# Single substitutions in a minibinder against an AraC effector-binding domain

The starting design was an 89-residue minibinder that lay with its third helix across the strands and loops of an AraC effector-binding domain-containing protein from Bacillaceae. All structures and binding outcomes described here were predicted by computation, not measured.

Target sequence: MKPTIVEHKQLHLIGIPCVSLNSMKSKFENAKESLFSIAKYLPGVVNERVHYGIWPVSDSQDNPDTHVYILCVEVESFDNVPDWFTKITLPKQRCVVVTNDDHNFNVAGEALHSYIERNNLKVSSNGLQYRICEKYNHDGEGYSRYTLPILS

Starting binder sequence: SPDDIVDKEIVEKFEKTANKIYEEFEKEIKKVPPEKAEALFLKYAKKVVKEANKFKKGSLKNKAFIKSILFNTIYDMLKLLIKYLKENQ

This is the structural model for those sequences.
């Protein structure tokens, strides 16, 4: 598992917020079931086999009951996407990424933190509302865990 | 931070309203023939969206909580529609 720097493109995402007033796990599983049962019927889905998890950059670990995770798929445009989906244009972001781990969120996070520290990189979300947290690619690199955006 | 605040009273108020709309849909779908069920679903889906839009101001997290309830209500109504159509084919 080797951290790398990725500059991902602007993304048009539609998704389902998984919010935690009580239990994040059950809300995440419900979001997965619902999104993936209807994704192939949605207009302009770029790749049904690639899923994104994104966070509001303002999300605070000090308030776990208000934690927000948005499970998304990429679309070409928001044309004809129903209003009950969350629609987010995610701007270009430069991040440190770790790929192909065993979906161990904590181990991936430690690797990212260590890489940032060793390379004296600076993490900032200035000017952003959302960041990529995770990416799942079922046709290639299976799991990717991302930092907050880094300064160039 | 204003963006990290969730107004629990507003979220709970919308959740109560969304549940009421769902319950009305559940009662009304039993009264229509299958040919009209999709139109009824869209009518009630629009009602839930309209109510959610009353709370679109506020923090990103507050909006996310409202959108979560909105989507889950719509999805539950969709599952009910699908079940109704299968039982009446």

Along helix 3, binder L60, K61, A64 and F65 covered a surface that included target P17, V19, T66, V68 and Y130. Binder L70, F71 and I74 gathered around target W84, and binder Y75 reached a target helix at S34. Helix 2 and the binder's N-terminal loop added contacts at the margins.

## 1. Y75->H

Binder Y75, on helix 3, rested against target S34. Predicted binding to the target was examined for the Y75->H mutant, and the result was a loss relative to the starting design. Histidine stayed against S34 and added a hydrogen bond to it, so the larger tyrosine ring may have been worth more than that polar contact.

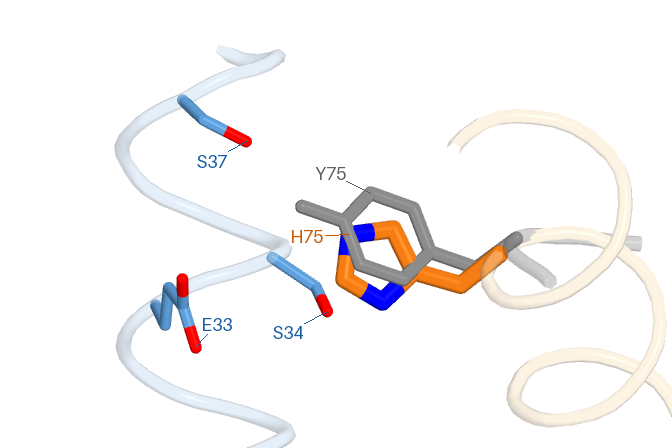
Y75->H near target E33, S34 and S37, with the old side chain in gray, the new one in orange and target residues in blue. These views use one predicted model apiece and draw its polar contacts as dashes; the description keeps to bonds found in a majority of the models.

## 2. V6->S

Binder V6, in the N-terminal loop, leaned on target T66. Once V6->S was introduced, the modelled interaction weakened sharply. The mutant could not be placed reliably on the target. A small polar serine probably could not supply the nonpolar contact that held the loop against T66.

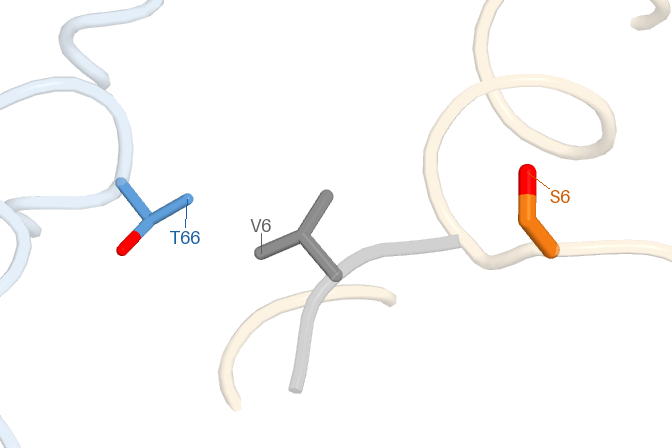
V6->S beside target T66, with the mutant laid onto the earlier design's pose.

## 3. L70->V

Binder L70, on helix 3, lay against target W84. Carrying L70->V, the design was predicted to bind more weakly than the running best. Valine still touched W84, but its shorter side chain probably covered the indole ring less well.

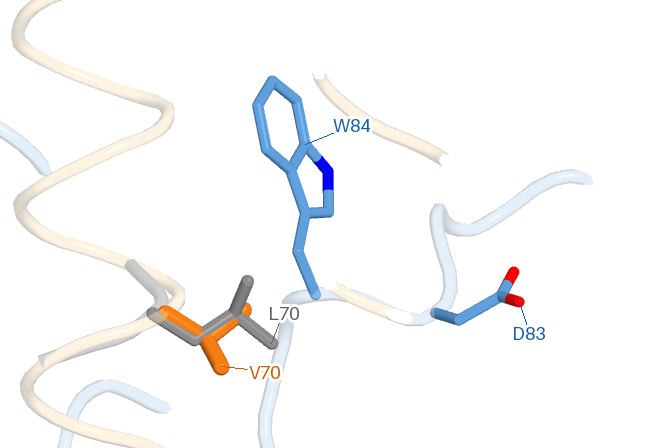
L70->V with target D83 and W84.

## 4. F65->D

Binder F65, on helix 3, covered target V19, T66 and V68. Compared with the running best, F65->D produced far looser predicted binding. No dependable bound arrangement emerged. The likely cause was the exchange of an aromatic ring for a carboxylate, which is costly to bury against valines.

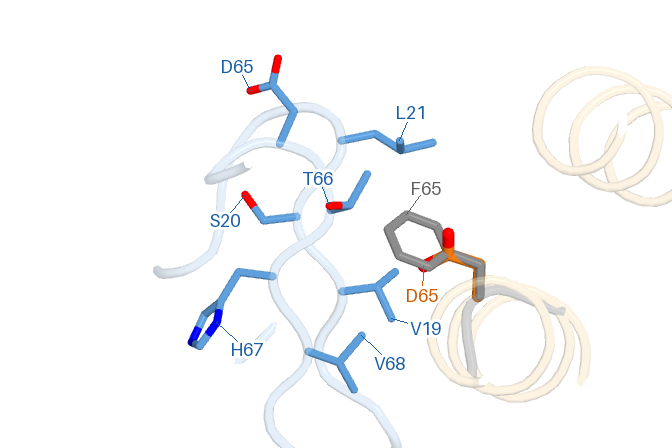
F65->D near target V19, T66 and V68, with the mutant laid onto the earlier design's pose.

## 5. L70->I

L70->I replaced the binder leucine beside target W84 with its isomer. The computed result was a large loss of binding relative to the running best. Isoleucine kept the W84 contact, while binder V49 left target D83 and binder K8 formed a salt bridge with target D65. Both isoleucine and valine branch at the beta carbon, a shape that may fit this helical site poorly. The contacts did not establish why isoleucine fared worse.

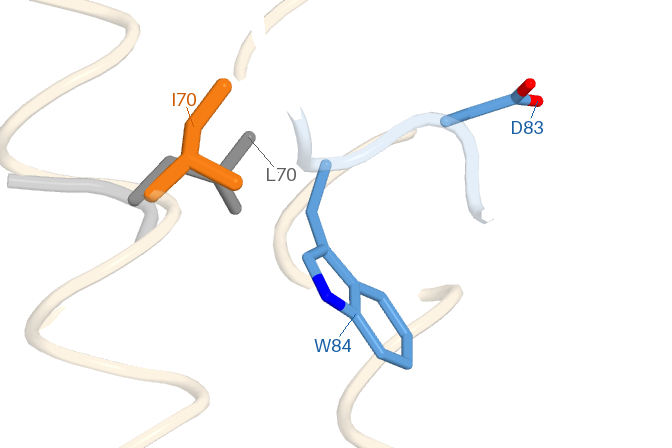
L70->I with target D83 and W84.

## 6. F71->D

Binder F71, on helix 3, sat among target I16, S34, W84 and F85. Once F71->D was introduced, the predicted interaction weakened greatly. The binder's position on the target became uncertain, presumably because this largely hydrophobic pocket offered little to compensate for a buried charge.

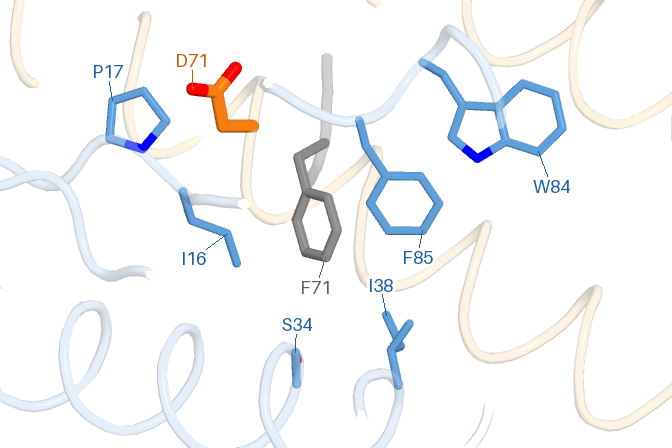
F71->D among target I16, S34, W84 and F85.

## 7. F71->M

F71->M put a flexible nonpolar chain in place of the same binder ring, between target I16, S34, W84 and F85. Carrying it, the design was expected to be a much weaker binder than the running best. Methionine kept I16, W84 and F85 but lost S34. Binder V49 shifted from target D83 to W84, and binder Y75 and L78 picked up target E33 and I38, respectively. Hydrophobicity alone apparently could not replace the flat, rigid ring.

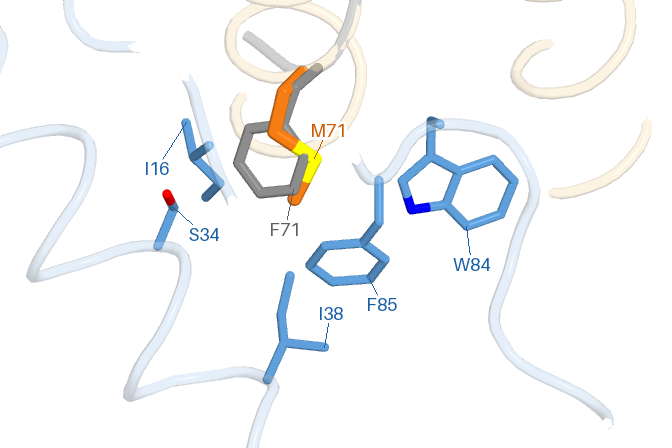
F71->M among target I16, S34, I38, W84 and F85.

## 8. F71->S

F71->S exchanged the binder ring that spanned target I16, S34, W84 and F85 for a small polar side chain. It produced looser modelled binding than the running best, although the loss was smaller than with aspartate or methionine. Serine touched I16 and hydrogen-bonded to the W84 backbone. Binder N72 also bonded to target N30, and binder Y75 met target E33. These contacts may have partly offset the missing ring. The starting design remained the running best.

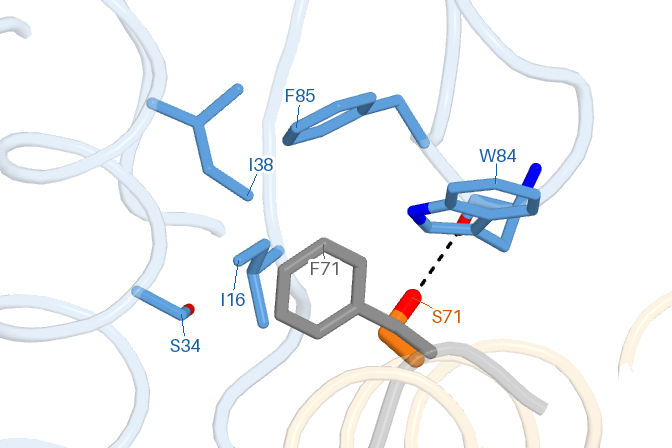
F71->S among target I16, S34, I38, W84 and F85.

## 9. A64->L

Binder A64, on helix 3, touched target P17 and V68. Predicted binding was examined for A64->L, and the result was a gain over the running best, so the substitution was carried forward. Leucine kept both contacts and extended to target P56, I70 and Y130, although binder K67 no longer lay against target P17. The larger side chain probably filled a hydrophobic hollow that alanine had left open.

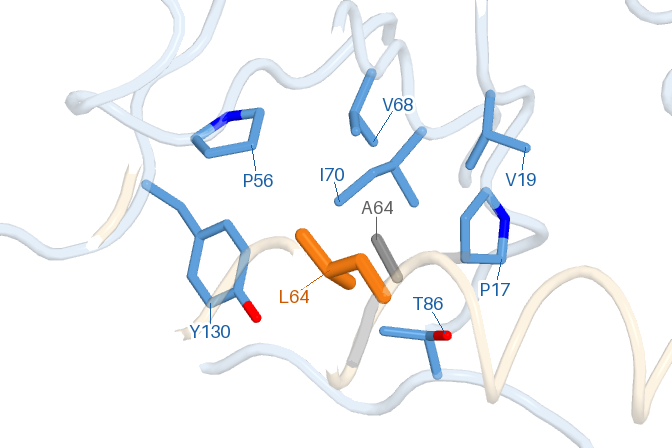
A64->L among target P17, P56, V68, I70 and Y130.

## 10. K67->E

Binder K67, on helix 3, donated a hydrogen bond to the backbone of target D83. Once K67->E was introduced, the computed interaction strengthened, and the substitution joined A64->L in the running best. Glutamate bonded to target T86 instead, and binder A45 lost contact with target W84. The threonine hydroxyl may have been a better-placed partner for this position, and one that a carboxylate could readily accept a bond from.

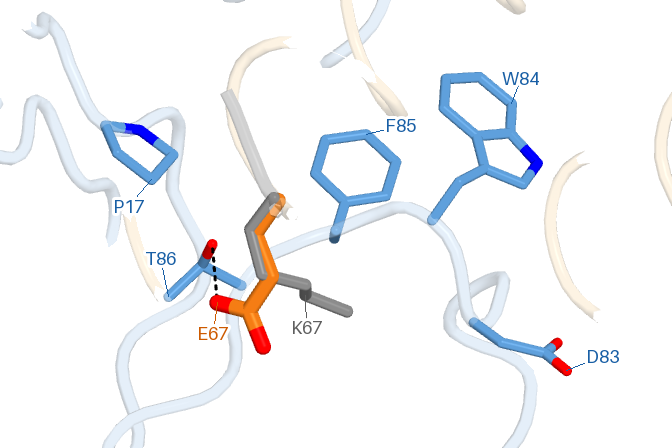
K67->E near target D83, W84 and T86.

## 11. F65->Y

F65->Y added a hydroxyl to the binder ring lying over target V19, T66 and V68. Carrying it, the design was predicted to bind about as well as the running best, and F65 was retained. Tyrosine preserved that packing, reached target L21 and hydrogen-bonded to the backbones of target S20 and T66. Binder D4 also bonded to target N63. The new bonds may only have repaid the cost of removing water from the polar groups.

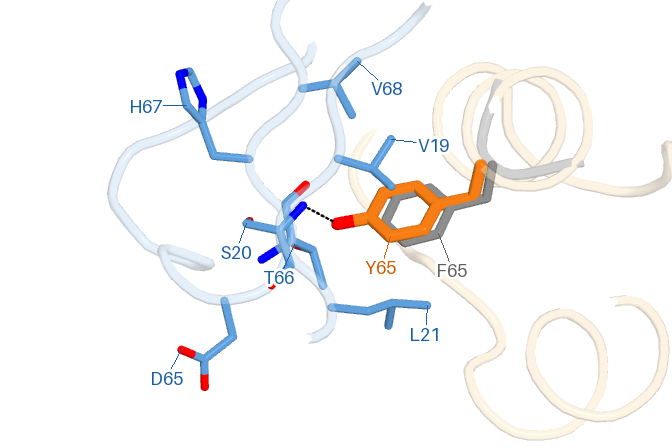
F65->Y near target V19, S20, L21, T66 and V68.

## 12. I74->V

Binder I74, on helix 3, flanked target W84. Compared with the running best, I74->V produced tighter predicted binding and was kept alongside A64->L + K67->E. Valine still met W84, while binder D4 lost the hydrogen bonds it had made to target S60 in the preceding running best. The smaller side chain may have fitted more easily beside the indole, but the contacts did not explain the gain.

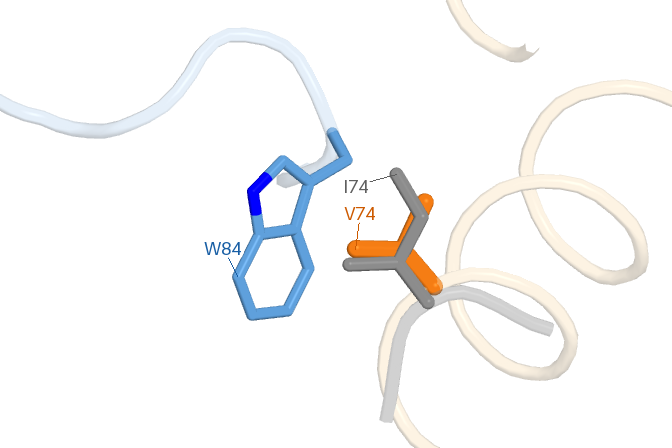
I74->V beside target W84.

## 13. K8->F

Binder K8, on helix 1, had no consistent contact with the target. For K8->F, the result in modelled binding was parity with the running best, and the lysine stayed. Phenylalanine settled against target D65 and T66, a polar stretch of loop that probably offered a ring little reward.

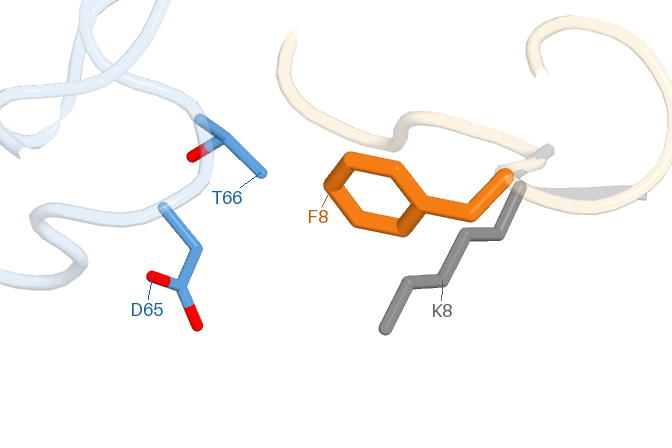
K8->F beside target D65 and T66.

## 14. L60->F

In the running best, binder L60 on helix 3 rested on target Y130. Once L60->F was introduced, the predicted interaction weakened. Phenylalanine touched target P56 and Q129 as well as Y130, so lost contact did not account for the result. The rigid ring may have been harder to accommodate next to binder L64, which also used P56 and Y130.

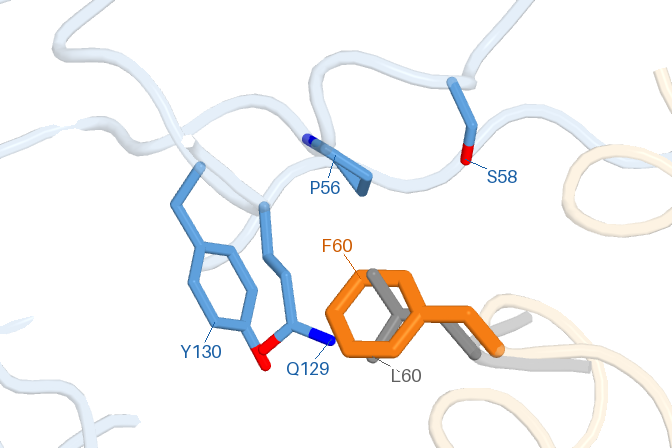
L60->F near target P56, S58, Q129 and Y130.

## 15. D4->E

Binder D4, in the N-terminal loop, lay close to the like charge of target D59. Carrying D4->E, the design was expected to bind much as the running best did, and the substitution was not kept. Glutamate hydrogen-bonded to the backbones of target D59 and S60, but its charge remained near D59, so any repulsion presumably persisted.

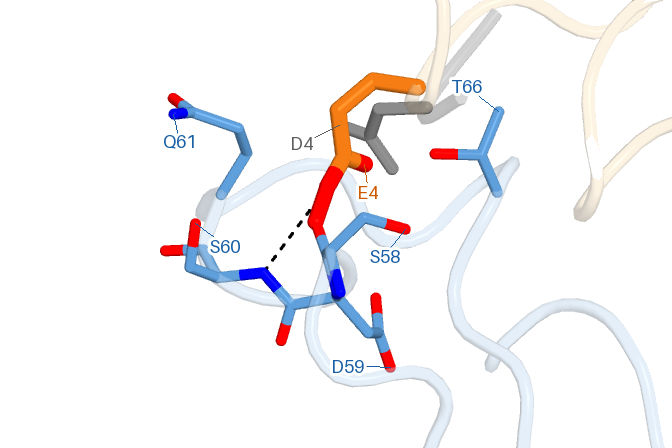
D4->E near target S58, D59 and S60.

## 16. K61->R

Binder K61, on helix 3, lay along target D59, T66 and V68, forming a salt bridge with D59 and a hydrogen bond to the T66 backbone. K61->R produced predicted binding roughly equivalent to that of the running best, which kept its lysine. Arginine retained the T66 contacts and exchanged D59 and V68 for packing against target P56 and hydrogen bonds to target S58. Binder D4 also bonded to S58 and was no longer near D59. These changes plausibly balanced the lost salt bridge.

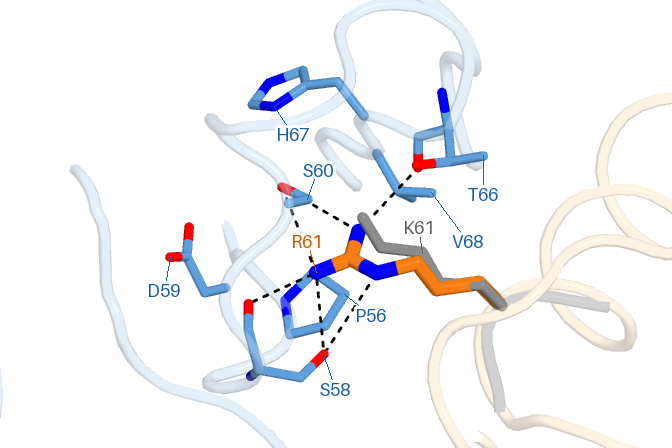
K61->R near target P56, S58, D59, T66 and V68.

## The best design and the target's preferences

The best design overall carried A64->L + K67->E + I74->V. It ranked far above the starting design in predicted binding, and its interface was modelled with confidence.

Final binder sequence: SPDDIVDKEIVEKFEKTANKIYEEFEKEIKKVPPEKAEALFLKYAKKVVKEANKFKKGSLKNKLFIESILFNTVYDMLKLLIKYLKENQ

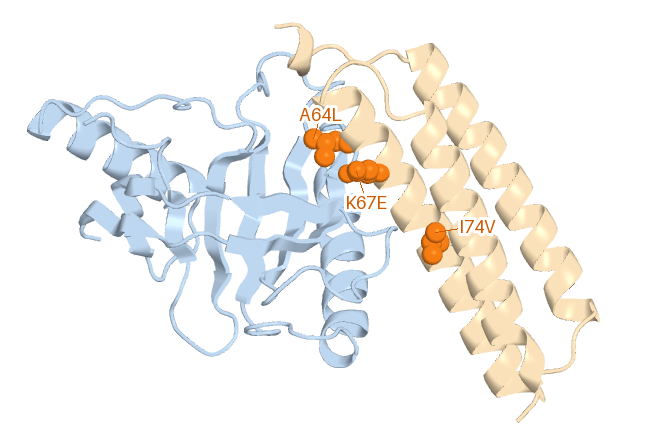
The final complex, with the target in pale blue, the binder in pale orange and the side chains that differ from the start as orange spheres.

The predictions favored an interface carried by helix 3, with nonpolar side chains matched in shape to two target patches. Around target W84, they favored phenylalanine at binder position 71, leucine at 70 and valine at 74. Around target P17, V19, V68 and Y130, they favored leucine at binder positions 60 and 64 and an aromatic ring, phenylalanine or tyrosine, at 65.

Beside these patches, the preferred binder residues were glutamate at 67 facing target T86, lysine or arginine at 61 and valine at 6 against target T66, and tyrosine at 75. In the final model, that tyrosine lay on target S34 and I38 and hydrogen-bonded to S37.

The predictions argued against aspartate at binder positions 65 and 71, losing the ring at 71, beta-branched residues at 70, serine at 6, histidine at 75 and phenylalanine at 60. Extra contacts at the rim, from binder positions 4 and 8 or a hydroxyl at 65, brought no clear predicted benefit.